A binder for this site on a Bacillaceae HTH LysR-type domain-containing protein faces two kinds of chemistry at once. A target strand offers backbone groups for hydrogen bonding, while the surrounding helices mix nonpolar patches with charged side chains. Every contact and outcome described here is computed from predicted structures and their interfaces, not measured.

Target: MDMKWIETFLVAAKYENFRKTSELLFLSQPTVTAHIKHLEQELGASFFKRSGRHVYLTEAGRRFVPHAEKLAESYYDGVQTLESFKQGFQRKITVAVAPYILLQLFCQDFLALFYIDILKSKL

Starting minibinder, 93 residues: DNLVRIDFYVGPDEIRVEINVPEVRFPLIARVPRSDVFTPKAERRLQAAARRTRTRMIMRQGPSLEAAQYVQRVLRGAIRLSLATLRAIVASD

This is the structural model for those sequences.
């Protein structure tokens, strides 16, 4: 079982929309479908059904949601513990930036490098 | 205020990156070994942490699609800035 399948299940359960799920998670729609199918196969239950152009949680899906939430939260807490473990850090550098600057940086790498050169001169 | 804050905890073998976005109630945290900073592994670590942060934000905060997409774009920029900063730190040390 892969935690990416649990994550995909939870987002799909919240929005009941595989296209929206794929957009939110940066996955293709076939990948979203595959994650759900893998999870259903492993757990021996169908969590979604299609009715017309819509996707809906089944009763099994609805009942699994709180358990999947606990799994995901335990996983994220565990990862955060390992990532937050502080040992041997000698100094801290903080960069504070307005969001609109960050929105422009992903479009022009040259401007990002110029901005970082300015920050280095202040370190 | 409404700033994105990126903290770099600099150690001898690794740098911990913490990204705080005002719309997200918990930080993105990633540890990046110094040896990875100039390899694709550094970006992959930051992207994996961003994916976990976005998913957790969606589950806990229930944002609109538009709000989630905004956060995603902000995090992309923050990751690019973080990579550039990591490389500057390692190069200057």
């Amino acid at each position: 079982m892969d935690m990416k399948w649990i994550e995909t299940f939870l987002v799909a359960a919240k929005y009941e929309n595989f296209r929206k799920t794929s957009e939110l998670l940066f996955l293709s729609q076939p990948t979203v479908t595959a994650h759900i199918k893998h999870l259903e196969q492993e757990l021996g239950a169908s969590f979604f059904k299609r009715s017309g152009r819509h996707v809906y949680l089944t009763e099994a899906g609805r009942r699994f949601v709180p358990h999947a939430e606990k799994l995901a939260e335990s996983y994220y807490d565990g990862v955060q513990t390992l990532e937050s473990f502080k040992q041997g850090f000698q100094r801290k550098i903080t960069v504070a930036v307005a969001p609109y600057i960050l929105l422009q940086l992903f479009c022009q790498d040259f401007l990002a490098l110029f901005y970082i050169d300015i920050l280095k001169s202040k370190l | 205020d409404n700033l994105v804050r990126i903290d770099f905890y600099v150690g001898p073998d690794e740098i911990r990156v913490e990204i705080n976005v005002p719309e997200v109630r918990f930080p993105l945290i990633a540890r990046v070994p110094r040896s990875d900073v100039f390899t694709p592994k550094a970006e992959r670590r930051l992207q994996a942490a961003a994916r976990r942060t976005r998913t957790r934000m969606i589950m806990r905060q229930g944002p609109s699609l538009e709000a989630a997409q905004y956060v995603q774009r902000v995090l992309r920029g923050a990751i690019r800035l973080s990579l550039a900063t990591l490389r500057a730190i390692v190069a200057s040390d």

The binder's first strand pairs with target residues 90–97, and its two helices lie against the target's helices. All swaps are in the binder, and each candidate is compared with the current lead, initially the starting design.

The first candidate, D93Y, replaces a loop aspartate that forms a salt bridge with target R91. Predicted affinity holds steady. The tyrosine hydrogen-bonds to R91 and rests against it and target L123, perhaps an even trade for the ion pair.

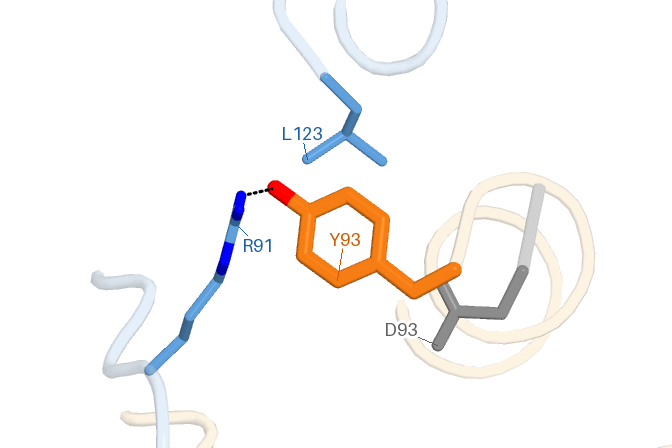
D93Y beside target R91 and L123, with the old side chain gray, the new one orange and target residues blue. Here and below, any dashes link polar atoms that lie close in one sampled model; only those that persist from model to model count as bonds in the text.

G62A alters a loop glycine grazing target K14 and Y15, while R76H alters a second-helix arginine lying on target F106. The pair ranks level with the current lead. Alanine only brushes K14 and histidine still meets F106, so little is exchanged.

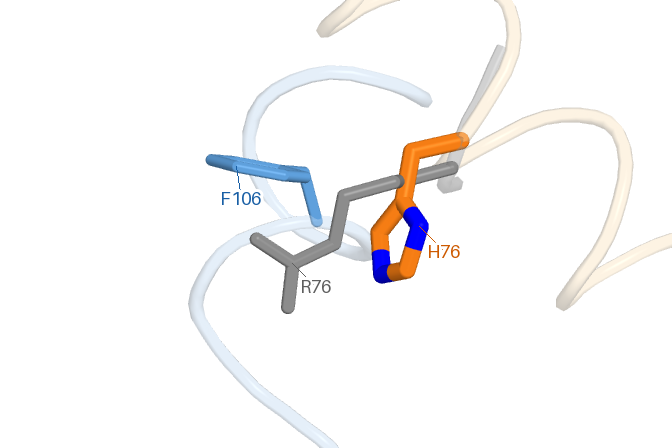
R76H with target F106.

R5F changes a first-strand residue against target A96, and Y70I a second-helix residue against target L103. There is no clear predicted gain or loss. Phenylalanine keeps the A96 contact, while isoleucine scarcely reaches L103, suggesting some tolerance at both positions.

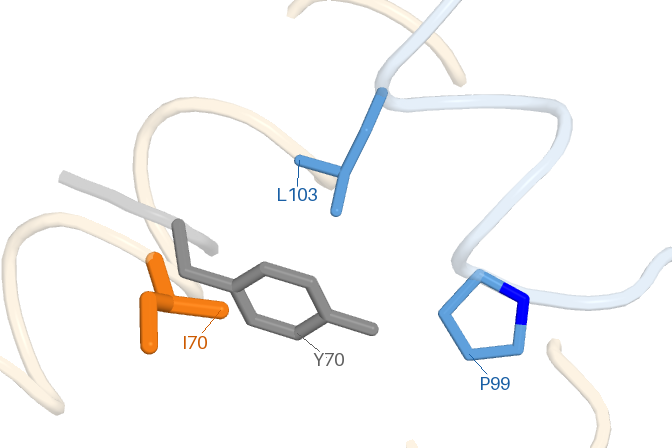
Y70I with target P99 and L103.

A84G removes a second-helix methyl group that touches target I116. The computed effect is neutral. Glycine makes no lasting contact, so this small patch appears dispensable.

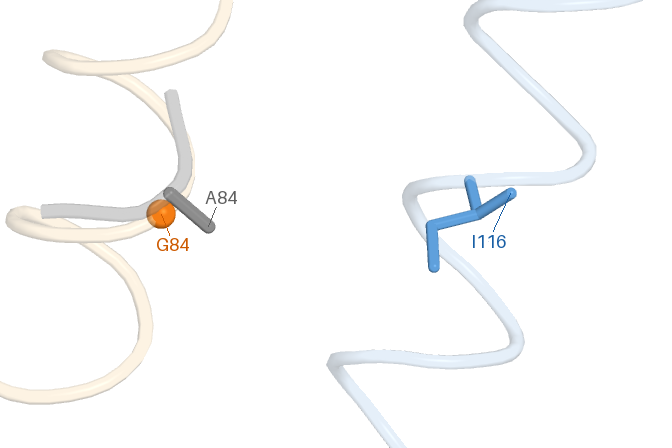
A84G with target I116.

R16V replaces a second-strand arginine that lies against target S84, K86 and F89. Predicted affinity rises, and this becomes the current lead. Valine retains only the F89 contact, while binder Y9 now reaches K86. Relief of repulsion between the arginine and K86 is a likely reason, and valine's branched side chain also suits a strand.

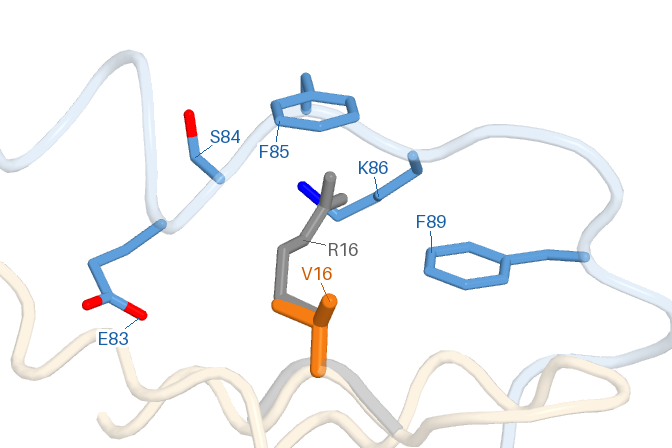
R16V with target E83, S84, F85, K86 and F89.

I6Y changes a residue whose backbone pairs with target V95, and I58T changes a first-helix residue nestled against target V11 and L24. The ranking barely moves, and neither is kept. Tyrosine preserves the pairing and adds side-chain contact with target V95, V97 and L102, while threonine keeps only V11. A gain and a loss may cancel, or both may be minor.

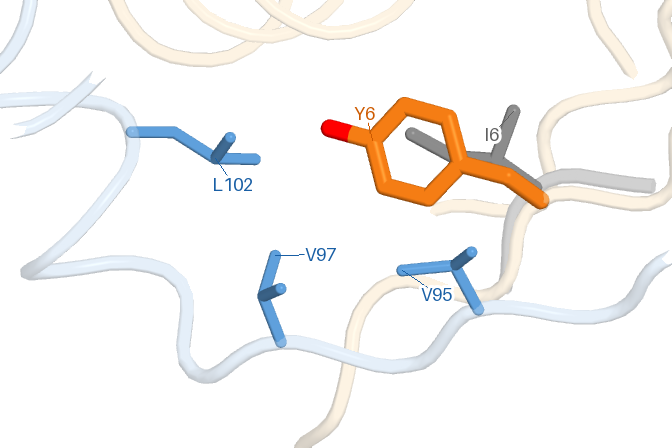
I6Y with target V95, V97 and L102.

E18A removes a second-strand salt bridge to target K86, and I58F revisits the isoleucine against target V11 and L24. The result is a large predicted loss. Neither new residue holds a stable target contact, and binder Y9 and I29 lose contacts too. The missing charge pair, a ring too bulky for isoleucine's place, or both could be responsible.

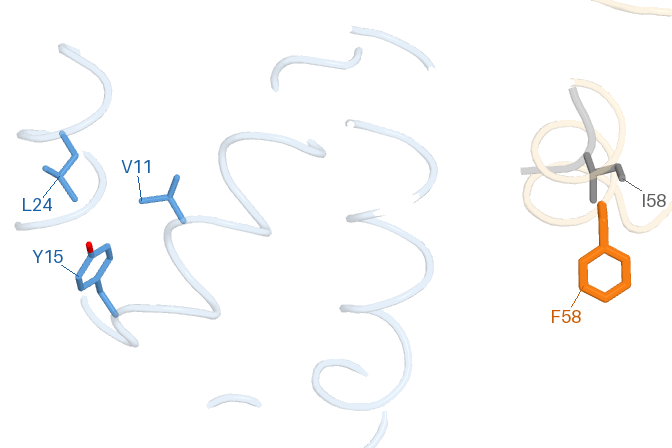
I58F with target V11, Y15 and L24.

Y9I replaces a first-strand tyrosine touching target K86, F89 and K92, with a hydrogen bond to K92. It comes with A78G, at a second-helix position just within reach of target L102. Predicted affinity is essentially unchanged. Isoleucine gives up K92, but binder D7 forms a salt bridge to that lysine, which may compensate. Glycine still skims L102.

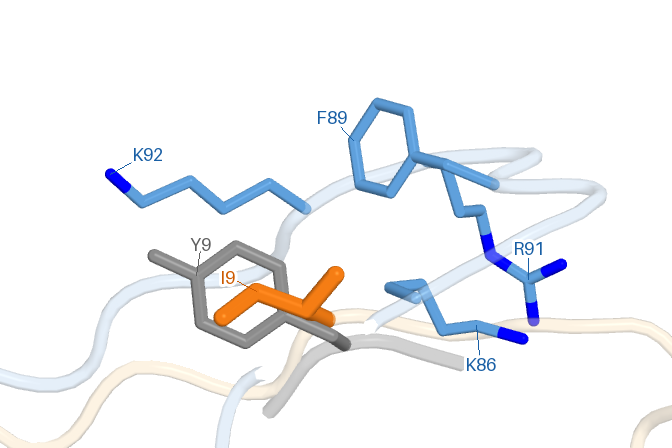
Y9I with target K86, F89, R91 and K92.

P12L changes a loop proline in glancing contact with target G88 and Q90. It ranks about the same. Leucine settles against Q90, but covering this polar residue apparently offers little.

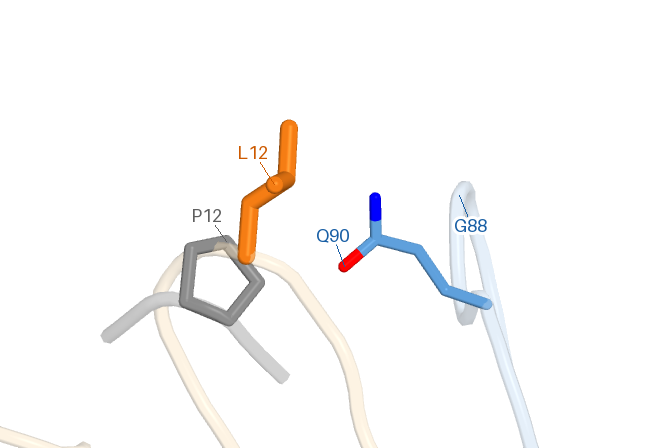
P12L with target G88 and Q90.

R52S and T55V both lie in the first helix, where the arginine rests on target Y76 and V79 and the threonine on target E7. Together they are computed to be unfavorable. Serine keeps Y76 but loses V79, while valine touches both E7 and Y76. Shortening the arginine may uncover nonpolar surface, though this pair alone cannot separate the effects.

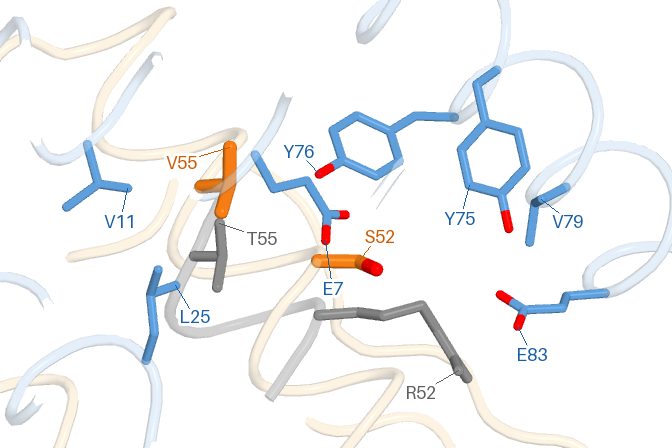
T55V and R52S with target E7, V11, L25, Y75, Y76, V79 and E83.

T55V, at the threonine beside target E7, is next paired with Q72S, at a second-helix glutamine lying on target F26. This candidate ranks better and becomes the current lead. Valine again adds target Y76, while serine only grazes target L24 and F26. A methyl in place of a hydroxyl plausibly suits the aromatic neighbor, although Q72S may contribute. With valine present in both a gain and a loss, R52S becomes the likelier cause of the preceding loss.

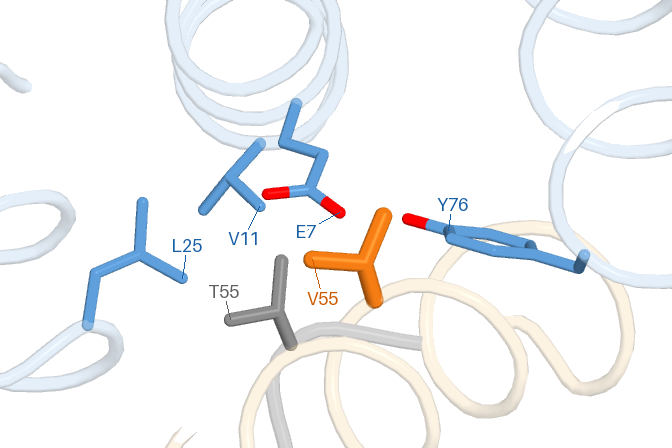
T55V with target E7, V11, L25 and Y76.

A68E and G77R put charges into the second helix, where the alanine touches target L24 and the glycine lightly meets target L102. Predicted affinity falls. Both new side chains lie against those leucines, while binder L65 loses target Y15 and binder L81 loses target V97. Crowding charged groups against nonpolar surface is a plausible cost at either position.

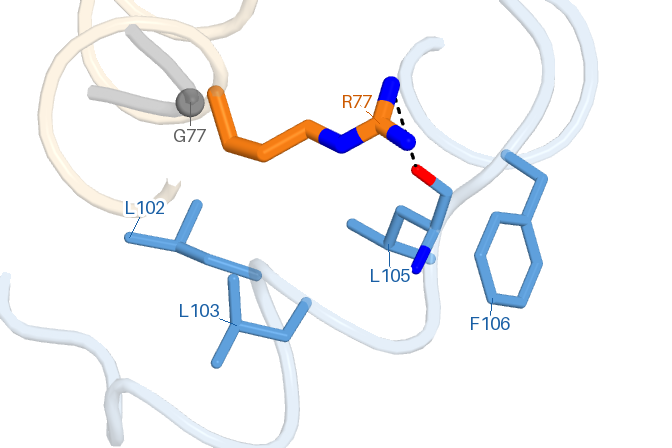
G77R with target L102, L103, L105 and F106.

R52Y replaces the arginine on target Y76 and V79, and A68R the alanine on target L24. The candidate ranks far worse. Tyrosine keeps the old contacts and adds a hydrogen bond to target Y75. The new arginine hydrogen-bonds to target Y15 but sits near the like-charged target K14, and binder P63 loses its backbone bond to Y15. Position 68 may lack room for long, charged residues, though both candidates that test it carry a second swap.

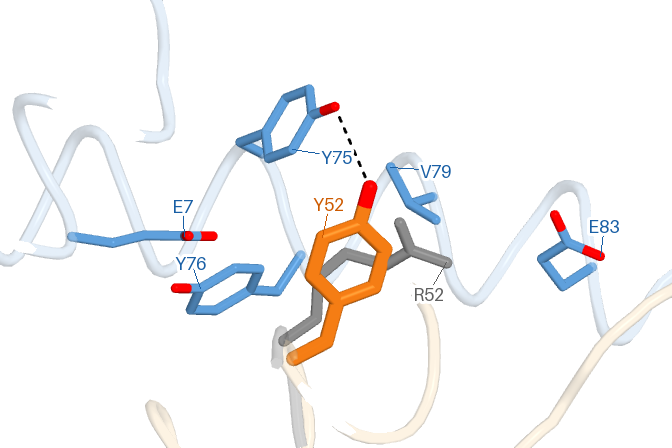
R52Y with target E7, Y75, Y76, V79 and E83.

N2G alters a loop residue at the fringe of target P99, and R80F a second-helix residue that here only brushes target L105 and Q108. The computed outcome is a draw, leaving the current lead in place. Glycine stays peripheral and phenylalanine lies on L105; the contacts do not explain why this brings no gain.

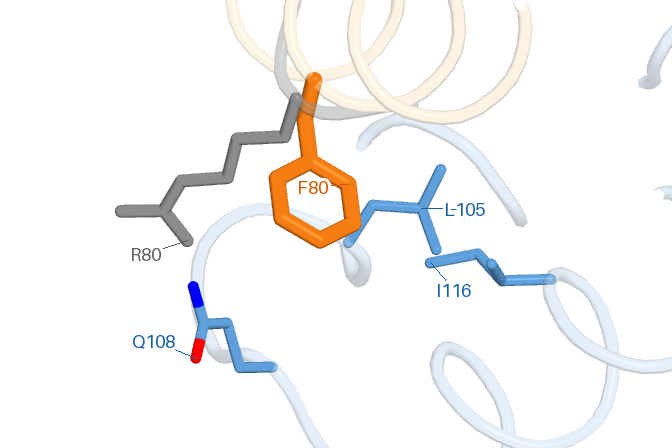
R80F with target L105, Q108 and I116.

V10R changes a first-strand valine that touches target R91 and pairs through its backbone with target Q90 and R91. L81P changes a second-helix leucine set against target V97 and L102. Predicted affinity falls sharply, and the complex can no longer be modelled with confidence, so new contacts cannot be read. Proline lacks the amide hydrogen a helix needs and is the natural suspect, but the arginine cannot be cleared.

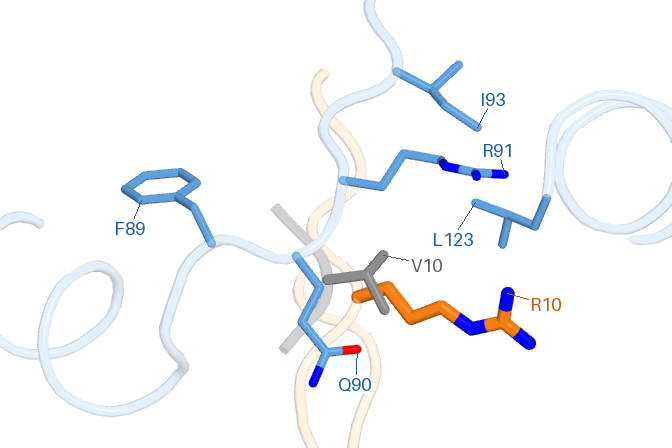
V10R with target F89, Q90, R91, I93 and L123.

V10K revisits the valine paired with target Q90 and R91. Alongside it, R54M replaces a first-helix arginine that touches target F26 and hydrogen-bonds to the backbone of target L24. The combination brings a predicted gain and is kept. Lysine loses the Q90 bond but retains the R91 pairing and reaches target I93. Methionine lies on L24, while binder A50 meets target F26 and binder R51 meets target L25 and L27. Better nonpolar coverage may explain the gain, though neither swap is isolated. A positive charge is evidently tolerable at position 10, adding to the suspicion of L81P.

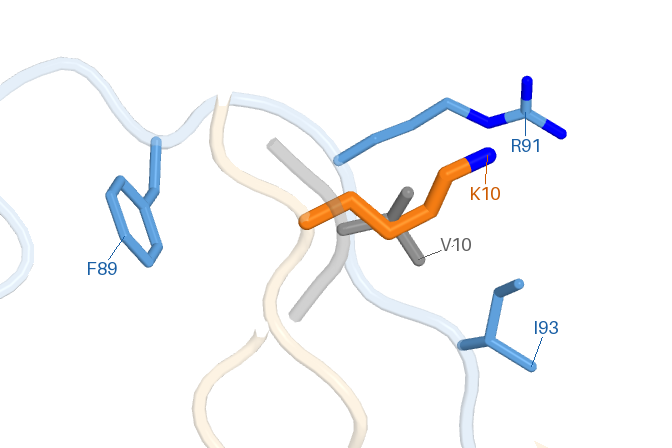
V10K with target F89, R91 and I93.

This candidate is the best overall. It carries V10K, R16V, R54M, T55V and Q72S, has a confidently predicted interface, and ranks far better than the start.

Final design: DNLVRIDFYKGPDEIVVEINVPEVRFPLIARVPRSDVFTPKAERRLQAAARRTMVRMIMRQGPSLEAAQYVSRVLRGAIRLSLATLRAIVASD

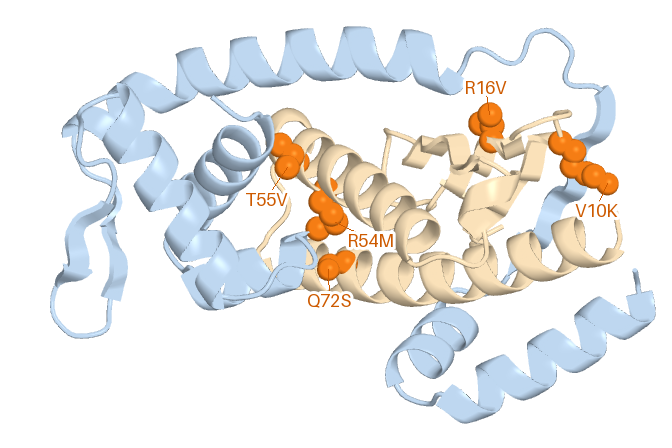
The final complex, with the target pale blue, the binder pale orange and side chains that differ from the start as orange spheres.

The predictions favor a binder that keeps its backbone at positions 4, 6, 8 and 10 paired with target V97, V95, I93 and R91, with some freedom in the side chains at 6 and 10. Near target K86 and F89, they favor valine over arginine at binder position 16, the only gain traced to a single swap.

The remaining preferences are less certain because they come from paired swaps. In the first helix, the predictions favor arginine at 52 across target Y76 and V79, methionine at 54 on target L24, valine at 55 beside target Y76, and a modestly sized residue at 58 against target V11. In the second, they favor small residues at 68, 72 and 77 and leucine at 81 against target L102. Binder E18 is prudent to retain. The changes to avoid are a bulky ring at 58, long charged side chains at 68 or 77, and proline at 81. Added contact alone, as at positions 12 and 93, does not ensure a predicted gain.